An aspartate sat on a helix among mostly nonpolar neighbours, an acidic spot in the site where a nanobody met its target, a bacterial VapC family toxin of a type II toxin-antitoxin system. All structures and outcomes here were computed predictions, untested by experiment.

The target: MKEYLLDTHTFLWSVSEPSKLSEKASEIIRDVSNVLYLSSASVWEIVIKHSLNRLEKTRHIEDIREFINDCIVQLQVTPLAITVADVLELSKLPYIHKDPFDRILVAQARVHDLTIITKDSSISRYKVRMVW

The starting nanobody: QVQLVESGGGLVQAGGSLRLSCAASERTFSYNPMGWFRQAPGKEREFVAAITYVLSITDYADSVKGRFTISRDNNKNTISLQMNSLKPEDTAVYYCAAFPLRYFDVTESSVDHWGQGTQVTVSS

In silico complex, binder last:
Amino acid sequence: MKEYLLDTHTFLWSVSEPSKLSEKASEIIRDVSNVLYLSSASVWEIVIKHSLNRLEKTRHIEDIREFINDCIVQLQVTPLAITVADVLELSKLPYIHKDPFDRILVAQARVHDLTIITKDSSISRYKVRMVW
Amino acid sequence: QVQLVESGGGLVQAGGSLRLSCAASERTFSYNPMGWFRQAPGKEREFVAAITYVLSITDYADSVKGRFTISRDNNKNTISLQMNSLKPEDTAVYYCAAFPLRYFDVTESSVDHWGQGTQVTVSS
Repeated sequence: MKEYLLDTHTFLWSVSEPSKLSEKASEIIRDVSNVLYLSSASVWEIVIKHSLNRLEKTRHIEDIREFINDCIVQLQVTPLAITVADVLELSKLPYIHKDPFDRILVAQARVHDLTIITKDSSISRYKVRMVW
Repeated sequence: QVQLVESGGGLVQAGGSLRLSCAASERTFSYNPMGWFRQAPGKEREFVAAITYVLSITDYADSVKGRFTISRDNNKNTISLQMNSLKPEDTAVYYCAAFPLRYFDVTESSVDHWGQGTQVTVSS
């Protein structure tokens, strides 16, 4: 089983700044035998930050919808919808930090038995598999 | 079967310019990152330039920065390499390359498809 969940930064770096990926993350992403998921939560985070002009590398994008769709195709990611079951898993997570996007990614990874590709060491404080 | 077809090579005097083109035969490769490599006589093939579909992010070898410009026309499924201020050391066979969809780190070993190559000769 080789199924991974991209965190928001990993997704964006893959298309905009691949040099920021670790050697291991890059290897996993390039291997077409691996299934890569992109959460609706990450898309939501990107859309919000783009609307607020808070994404450095995507600030100049005029059509965020086209950008996201093109990224999904180029990375061959499988969109992962947020379900009620995913959200309810949040009730089992300790309240370690306030970032709701990170918390829902952890919840989804646990529900769907996914490993998160993330540089964010704060994710290691949850009981979830991660790789970098 | 995907085929990459280069054009625009030739002989040019030092300080001159050339524009290389590469067309991909299949639209299914319209999203692939693409680039150029070159091989001079007696040397290993080396990276020249690459461009992504998303954001049209470019990368260049240090030896060509400021002189070469890679561009992409996604409607025609082509890439181009505008080579200005050419030097004799730019003499090489130039190869068009396509990378797998998930590849953004461009190395020779990651190339999925190669073109046949086009000769560029820069005379002094």

With each chain numbered sequentially, not by an antibody scheme, that aspartate was D70. The binder's CDR1 placed Y31 against target V73, while CDR2 spread Y53, V54, L55 and I57 over a surface including target D70, F67 and S16. CDR3 supplied L101, R102, Y103 and F104. Each round applied one or two swaps to the working design, the best binder so far.

Round 1 paired T52I with Y53F in CDR2, and the variant was predicted to bind about as strongly as the start. Binder residue 52 only grazed target Q74 either way. F53 kept the tyrosine's contact with target D70 and added V73, suggesting that the hydroxyl was dispensable. Neither swap was kept.

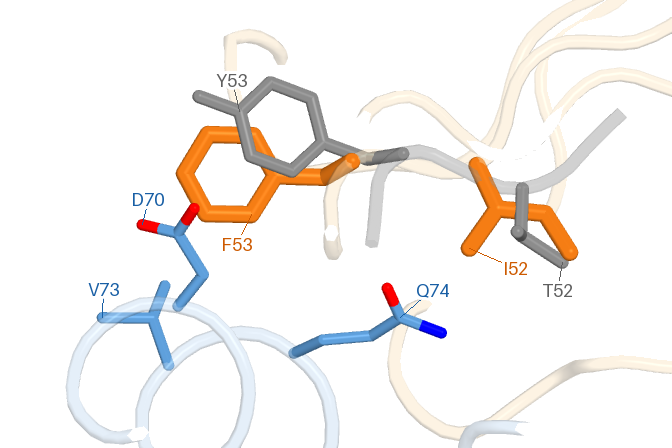
T52I and Y53F near target D70, V73 and Q74, with old side chains gray, new ones orange and target residues blue. Only one of the repeated predictions is pictured each time, with dashes for its possible hydrogen bonds; the text follows the consensus of the predictions, so the two can differ.

In round 2, the predicted verdict on Y103D in CDR3 was much worse binding. The tyrosine had rested against target R30. An aspartate might have paired with that arginine, but the variant could not be placed reliably and was dropped. Nonpolar bulk probably mattered more here than opposite charge.

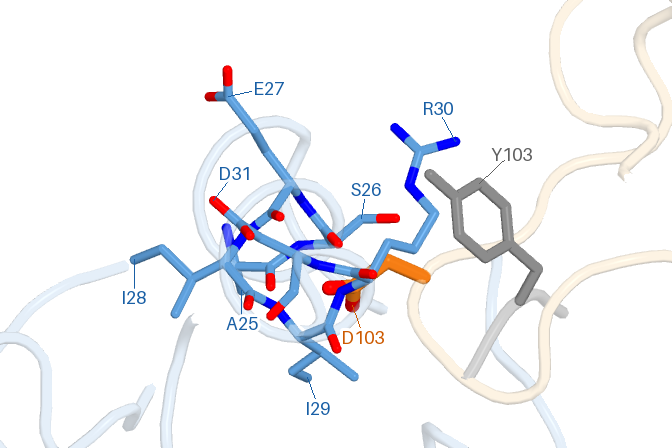
Y103D laid onto the earlier design's pose, beside target A25 through D31.

With L55I in round 3, the predicted strength of binding shrank. The CDR2 leucine had nestled against target S16, I61 and F67, whereas its isomer gave no dependable pose. Isoleucine branches closer to the backbone, so shape may have counted as well as greasiness. L55 stayed.

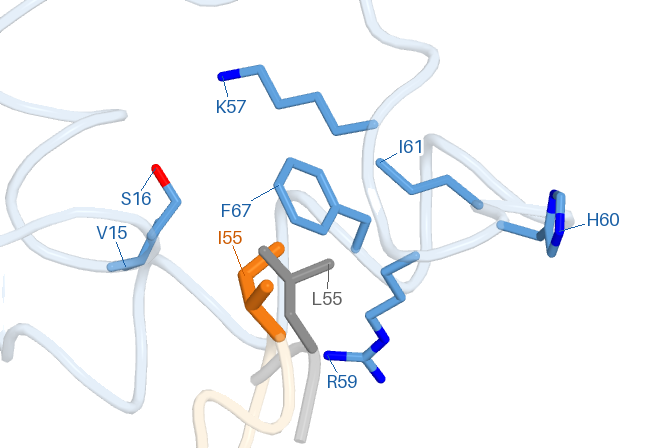
L55I among target V15, S16, I61 and F67.

Round 4 brought Y31H, which greatly strengthened the modelled association. The CDR1 tyrosine had touched only target V73; histidine kept that contact and also lay against target D70, hydrogen bonding to it. A compact ring with a donor nitrogen plausibly suited this mix of acid and hydrocarbon. Elsewhere, binder R102 gained a bond to the backbone of target I29, and binder F104 traded target S14 and V15 for L21. This became the working design.

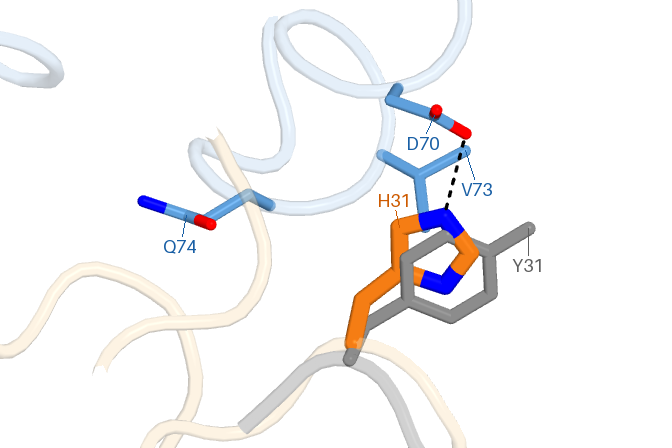
Y31H beside target D70, V73 and Q74.

Computationally, the binder carrying F104L in round 5 bound comparably to the working design. The CDR3 phenylalanine had met target P18, L21 and S26, while leucine met S14, S26 and I29. Either nonpolar side chain apparently served, and F104 was retained.

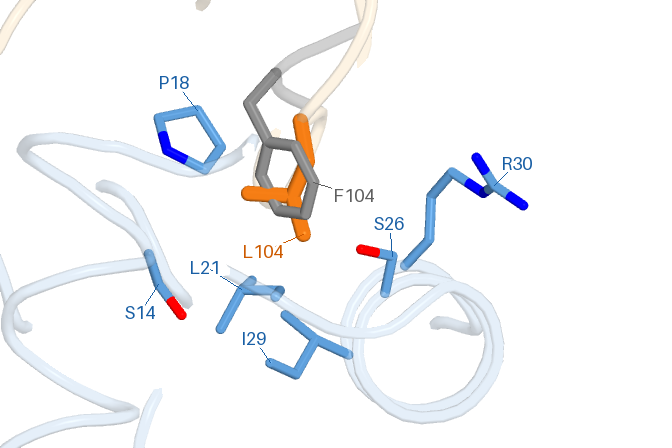
F104L among target S14, P18, L21, S26 and I29.

With R102Q and F104H in round 6, the target was predicted to find the binder a far looser partner. Binder R102 had hydrogen bonded to the target backbone at I29, D31, N34, L75 and Q76, a network that glutamine could hardly span. Histidine also brought polarity to where F104 had met target P18 and L21. No reliable pose emerged to apportion blame, and both swaps were discarded.

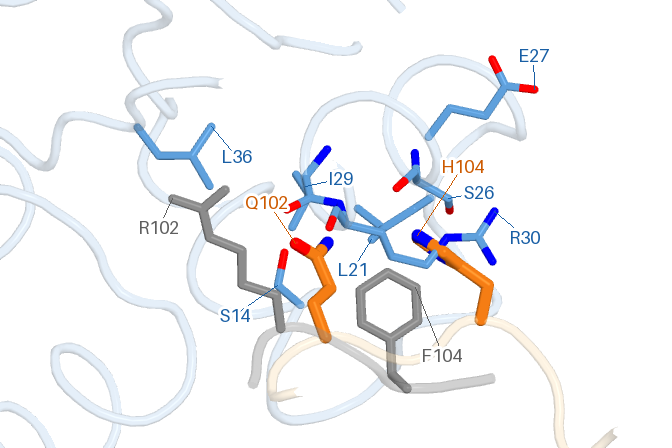
R102Q and F104H laid onto the earlier design's pose, near target L21, S26, I29, R30 and L36.

Round 7 assessed F104Y, and the variant was predicted to bind less strongly than the working design. Phenylalanine's contacts with target P18, L21 and S26 gave way to no lasting contact at all. The added hydroxyl may have been unwelcome on that largely nonpolar patch, and the swap was dropped.

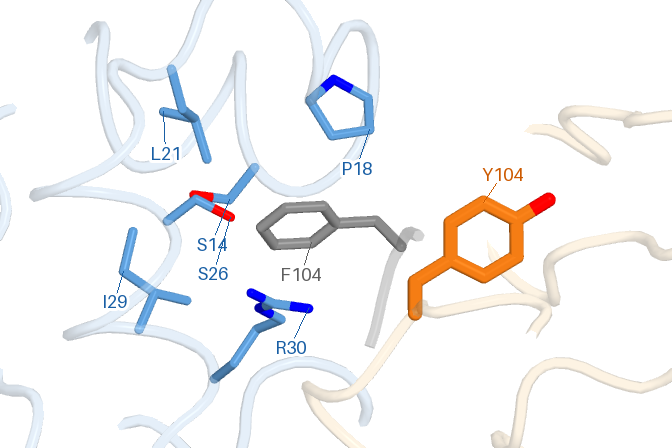
F104Y near target P18, L21 and S26.

For Y53N in round 8, the computed verdict was sharply worsened binding. The CDR2 ring had leaned on target D70, and with asparagine the complex had no convincing arrangement. Since phenylalanine had been tolerated, lost size or reach was a likelier cause than the lost hydroxyl. The working design stood.

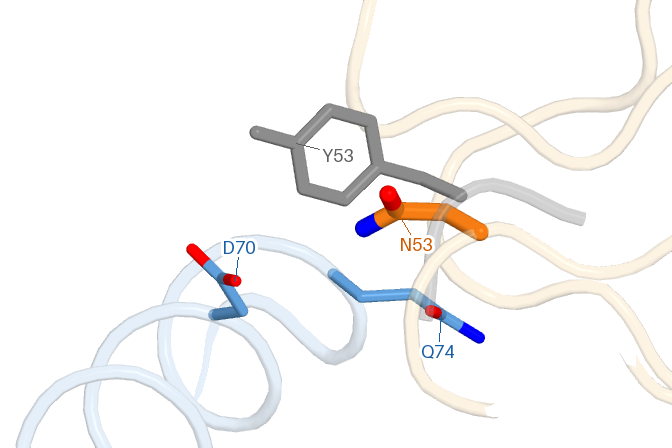
Y53N beside target D70 and Q74.

With R102N alone in round 9, predicted binding fell steeply, and the arginine was kept. Besides bonding to the target's backbone, it had pressed against target I29, R30, L36, L75 and Q76; the variant had no trustworthy pose. Short, neutral asparagine presumably could not replace a long side chain that donates hydrogen bonds in several directions.

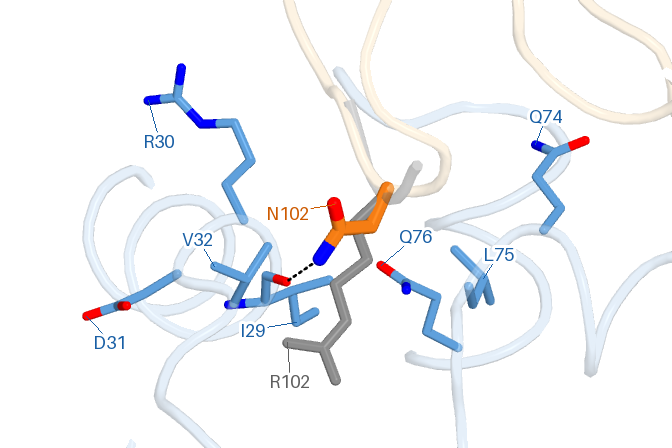
R102N among target I29, R30, D31, L75 and Q76.

Round 10 combined Y103P and D105L in CDR3, which weakened the modelled association. Proline only brushed target R30, where tyrosine had rested, while L105 made fuller contact with R30 than aspartate had. Binder R102 lost its bond to the backbone of target Q76, and binder F104 lost target L21. Proline may have distorted the loop, though neither swap was isolated. Both were set aside.

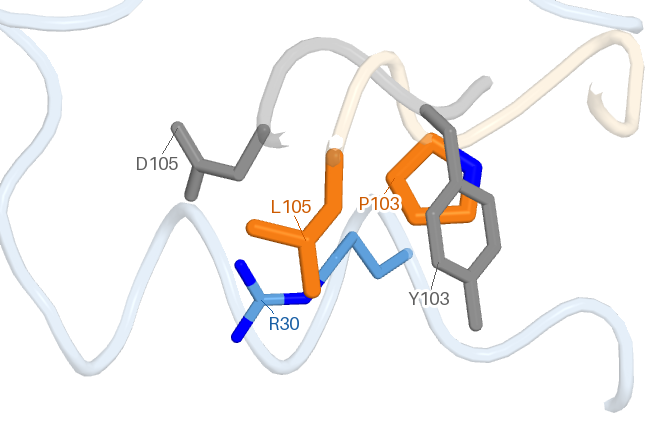
Y103P and D105L beside target R30.

Computationally, the binder carrying L55G and F104L in round 11 compared unfavorably with the working design. Glycine gave up leucine's packing against target S16, T58, I61 and F67, bonding instead through its backbone to D70, and L104 merely skimmed the target. The binder shifted, and its H31 and Y53 lost target D70. New hydrogen bonds apparently did not repay those losses. F104L alone had been neutral, which pointed to glycine or the combination. Neither was kept.

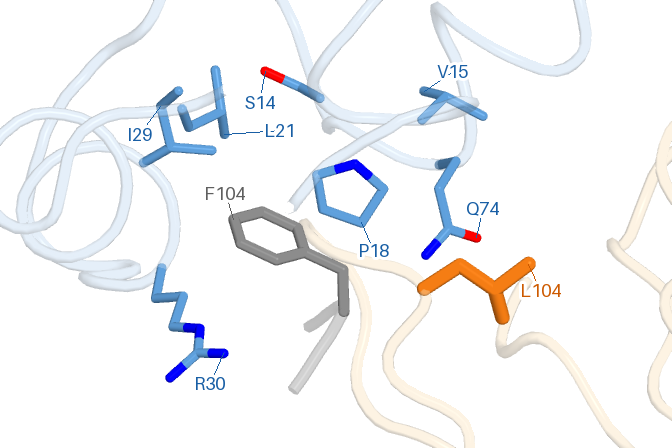
F104L near target S14, V15, P18 and Q74.

Given L55D and L101Y in round 12, the binder was expected to be a much looser partner, and no reliable pose was found. Aspartate put a charge where leucine had faced nonpolar target I61 and F67, while tyrosine enlarged a CDR3 residue that had lain against target Q74 and Q76. Either could have done the harm, and both were dropped.

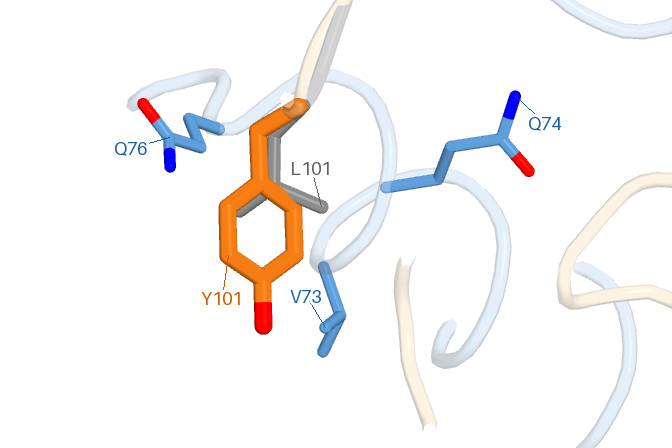
L101Y beside target V73, Q74 and Q76.

Round 13 assessed Y103L with V106T in CDR3, and the variant was predicted to bind more strongly. Where tyrosine had met only target R30, leucine reached S14, L21, S26, I29 and R30, perhaps fitting between the helices better than a flat ring. Binder R102 gained hydrogen bonds to target Q74 and Q76, although CDR2 lost some contacts. Binder residue 106 had no stable contact before or after, making leucine the likelier but unproven contributor. Both swaps entered the working design.

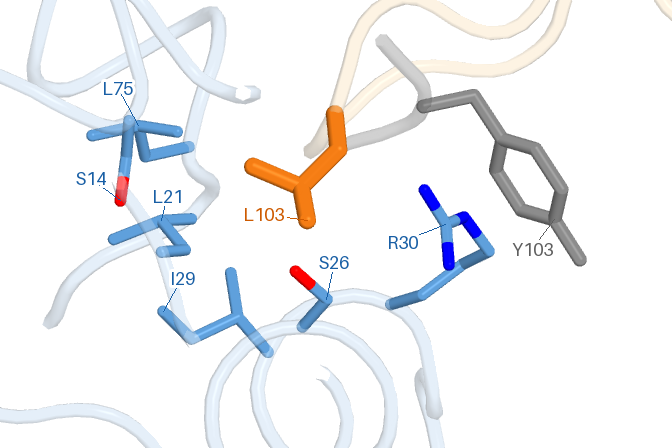
Y103L among target S14, L21, S26, I29 and R30.

The predicted verdict on Y53D with L101Y in round 14 was far worse binding. The old residues had touched target D70 and the Q74 and Q76 pair, respectively; the variant could not be placed with confidence. An aspartate facing D70 would invite repulsion, but the bulkier residue 101 was also a suspect. Neither was carried forward.

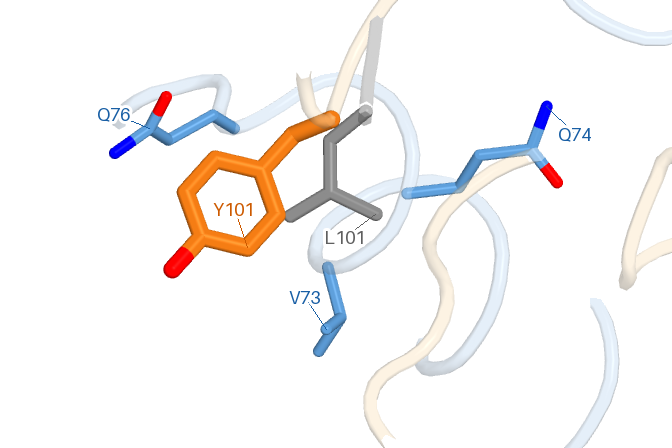
L101Y near target V73, Q74 and Q76.

With F29V and Y53R in round 15, the predicted strength of binding grew. Arginine preserved tyrosine's packing against target D70 and added a salt bridge, combining reach with complementary charge. Binder L55 regained target I61, and binder D105 settled against target R30. Residue 29 in CDR1 made no lasting contact in either form, so the salt bridge was the natural explanation, though an indirect effect of valine remained possible. Both swaps were kept.

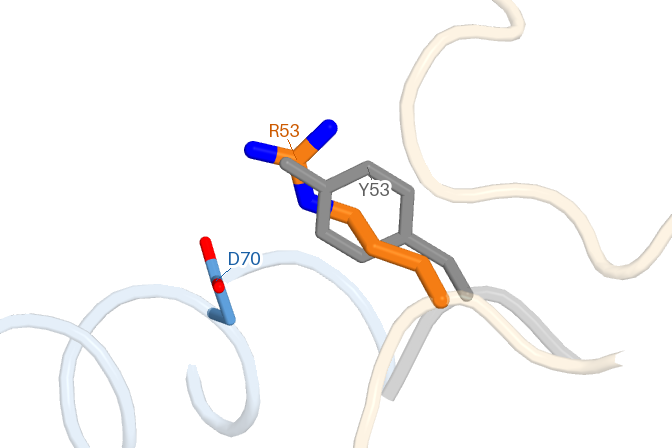
Y53R beside target D70.

Round 16 joined I57H to L101Y, which greatly weakened the modelled association. Binder I57 had touched target S16, and binder L101 target Q76; the variant gave no dependable pose to explain the loss and was discarded. Every variant containing L101Y had fared far worse, but that swap was never tested alone.

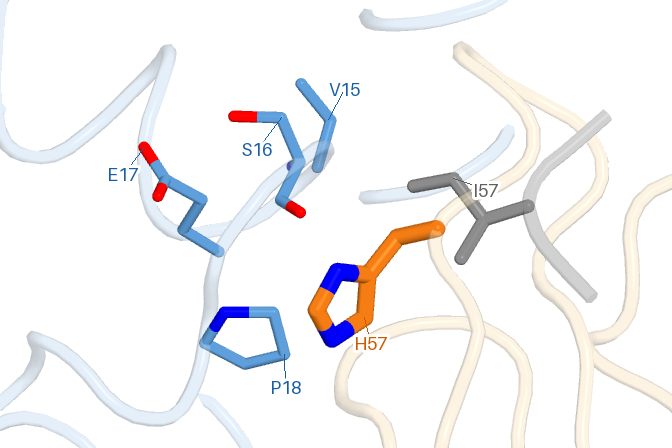
I57H beside target V15, S16, E17 and P18.

The best design overall came from round 15. It carried F29V, Y31H, Y53R, Y103L and V106T, and was predicted to bind far better than the start, with a confidently modelled interface.

Its sequence: QVQLVESGGGLVQAGGSLRLSCAASERTVSHNPMGWFRQAPGKEREFVAAITRVLSITDYADSVKGRFTISRDNNKNTISLQMNSLKPEDTAVYYCAAFPLRLFDTTESSVDHWGQGTQVTVSS

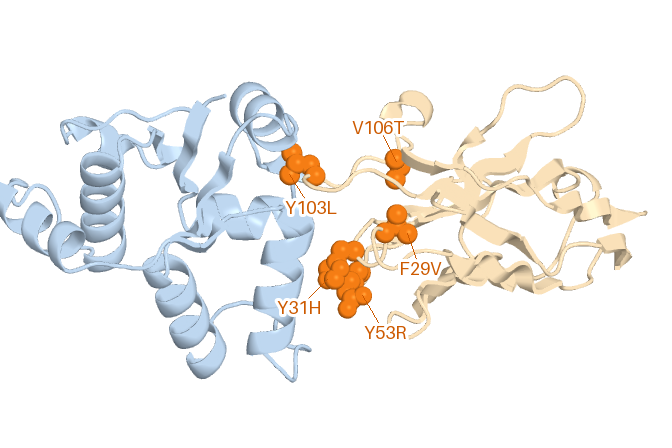
The whole final complex, with the target pale blue, the binder pale orange and side chains that differ from the start as orange spheres.

The predictions favored a binder that met target D70 with a compact hydrogen bonding ring at position 31 and a large side chain at 53, best of all a positively charged arginine. Beside them, binder V54 and L55 covered the nonpolar surface around target F67. In CDR3, they favored arginine at 102 to grip the target's backbone and leucine at 103 to pack near target L21 and I29, with binder D105 forming a salt bridge to target R30. Binder position 104 accepted phenylalanine or leucine.

The predictions disfavored shortening binder R102, placing small polar residues at 53 or 103, replacing leucine at 55 even with its isomer, and adding a hydroxyl at 104. Proline at 103, tyrosine at 101 and histidine at 57 also looked best avoided, on the weaker evidence of paired swaps.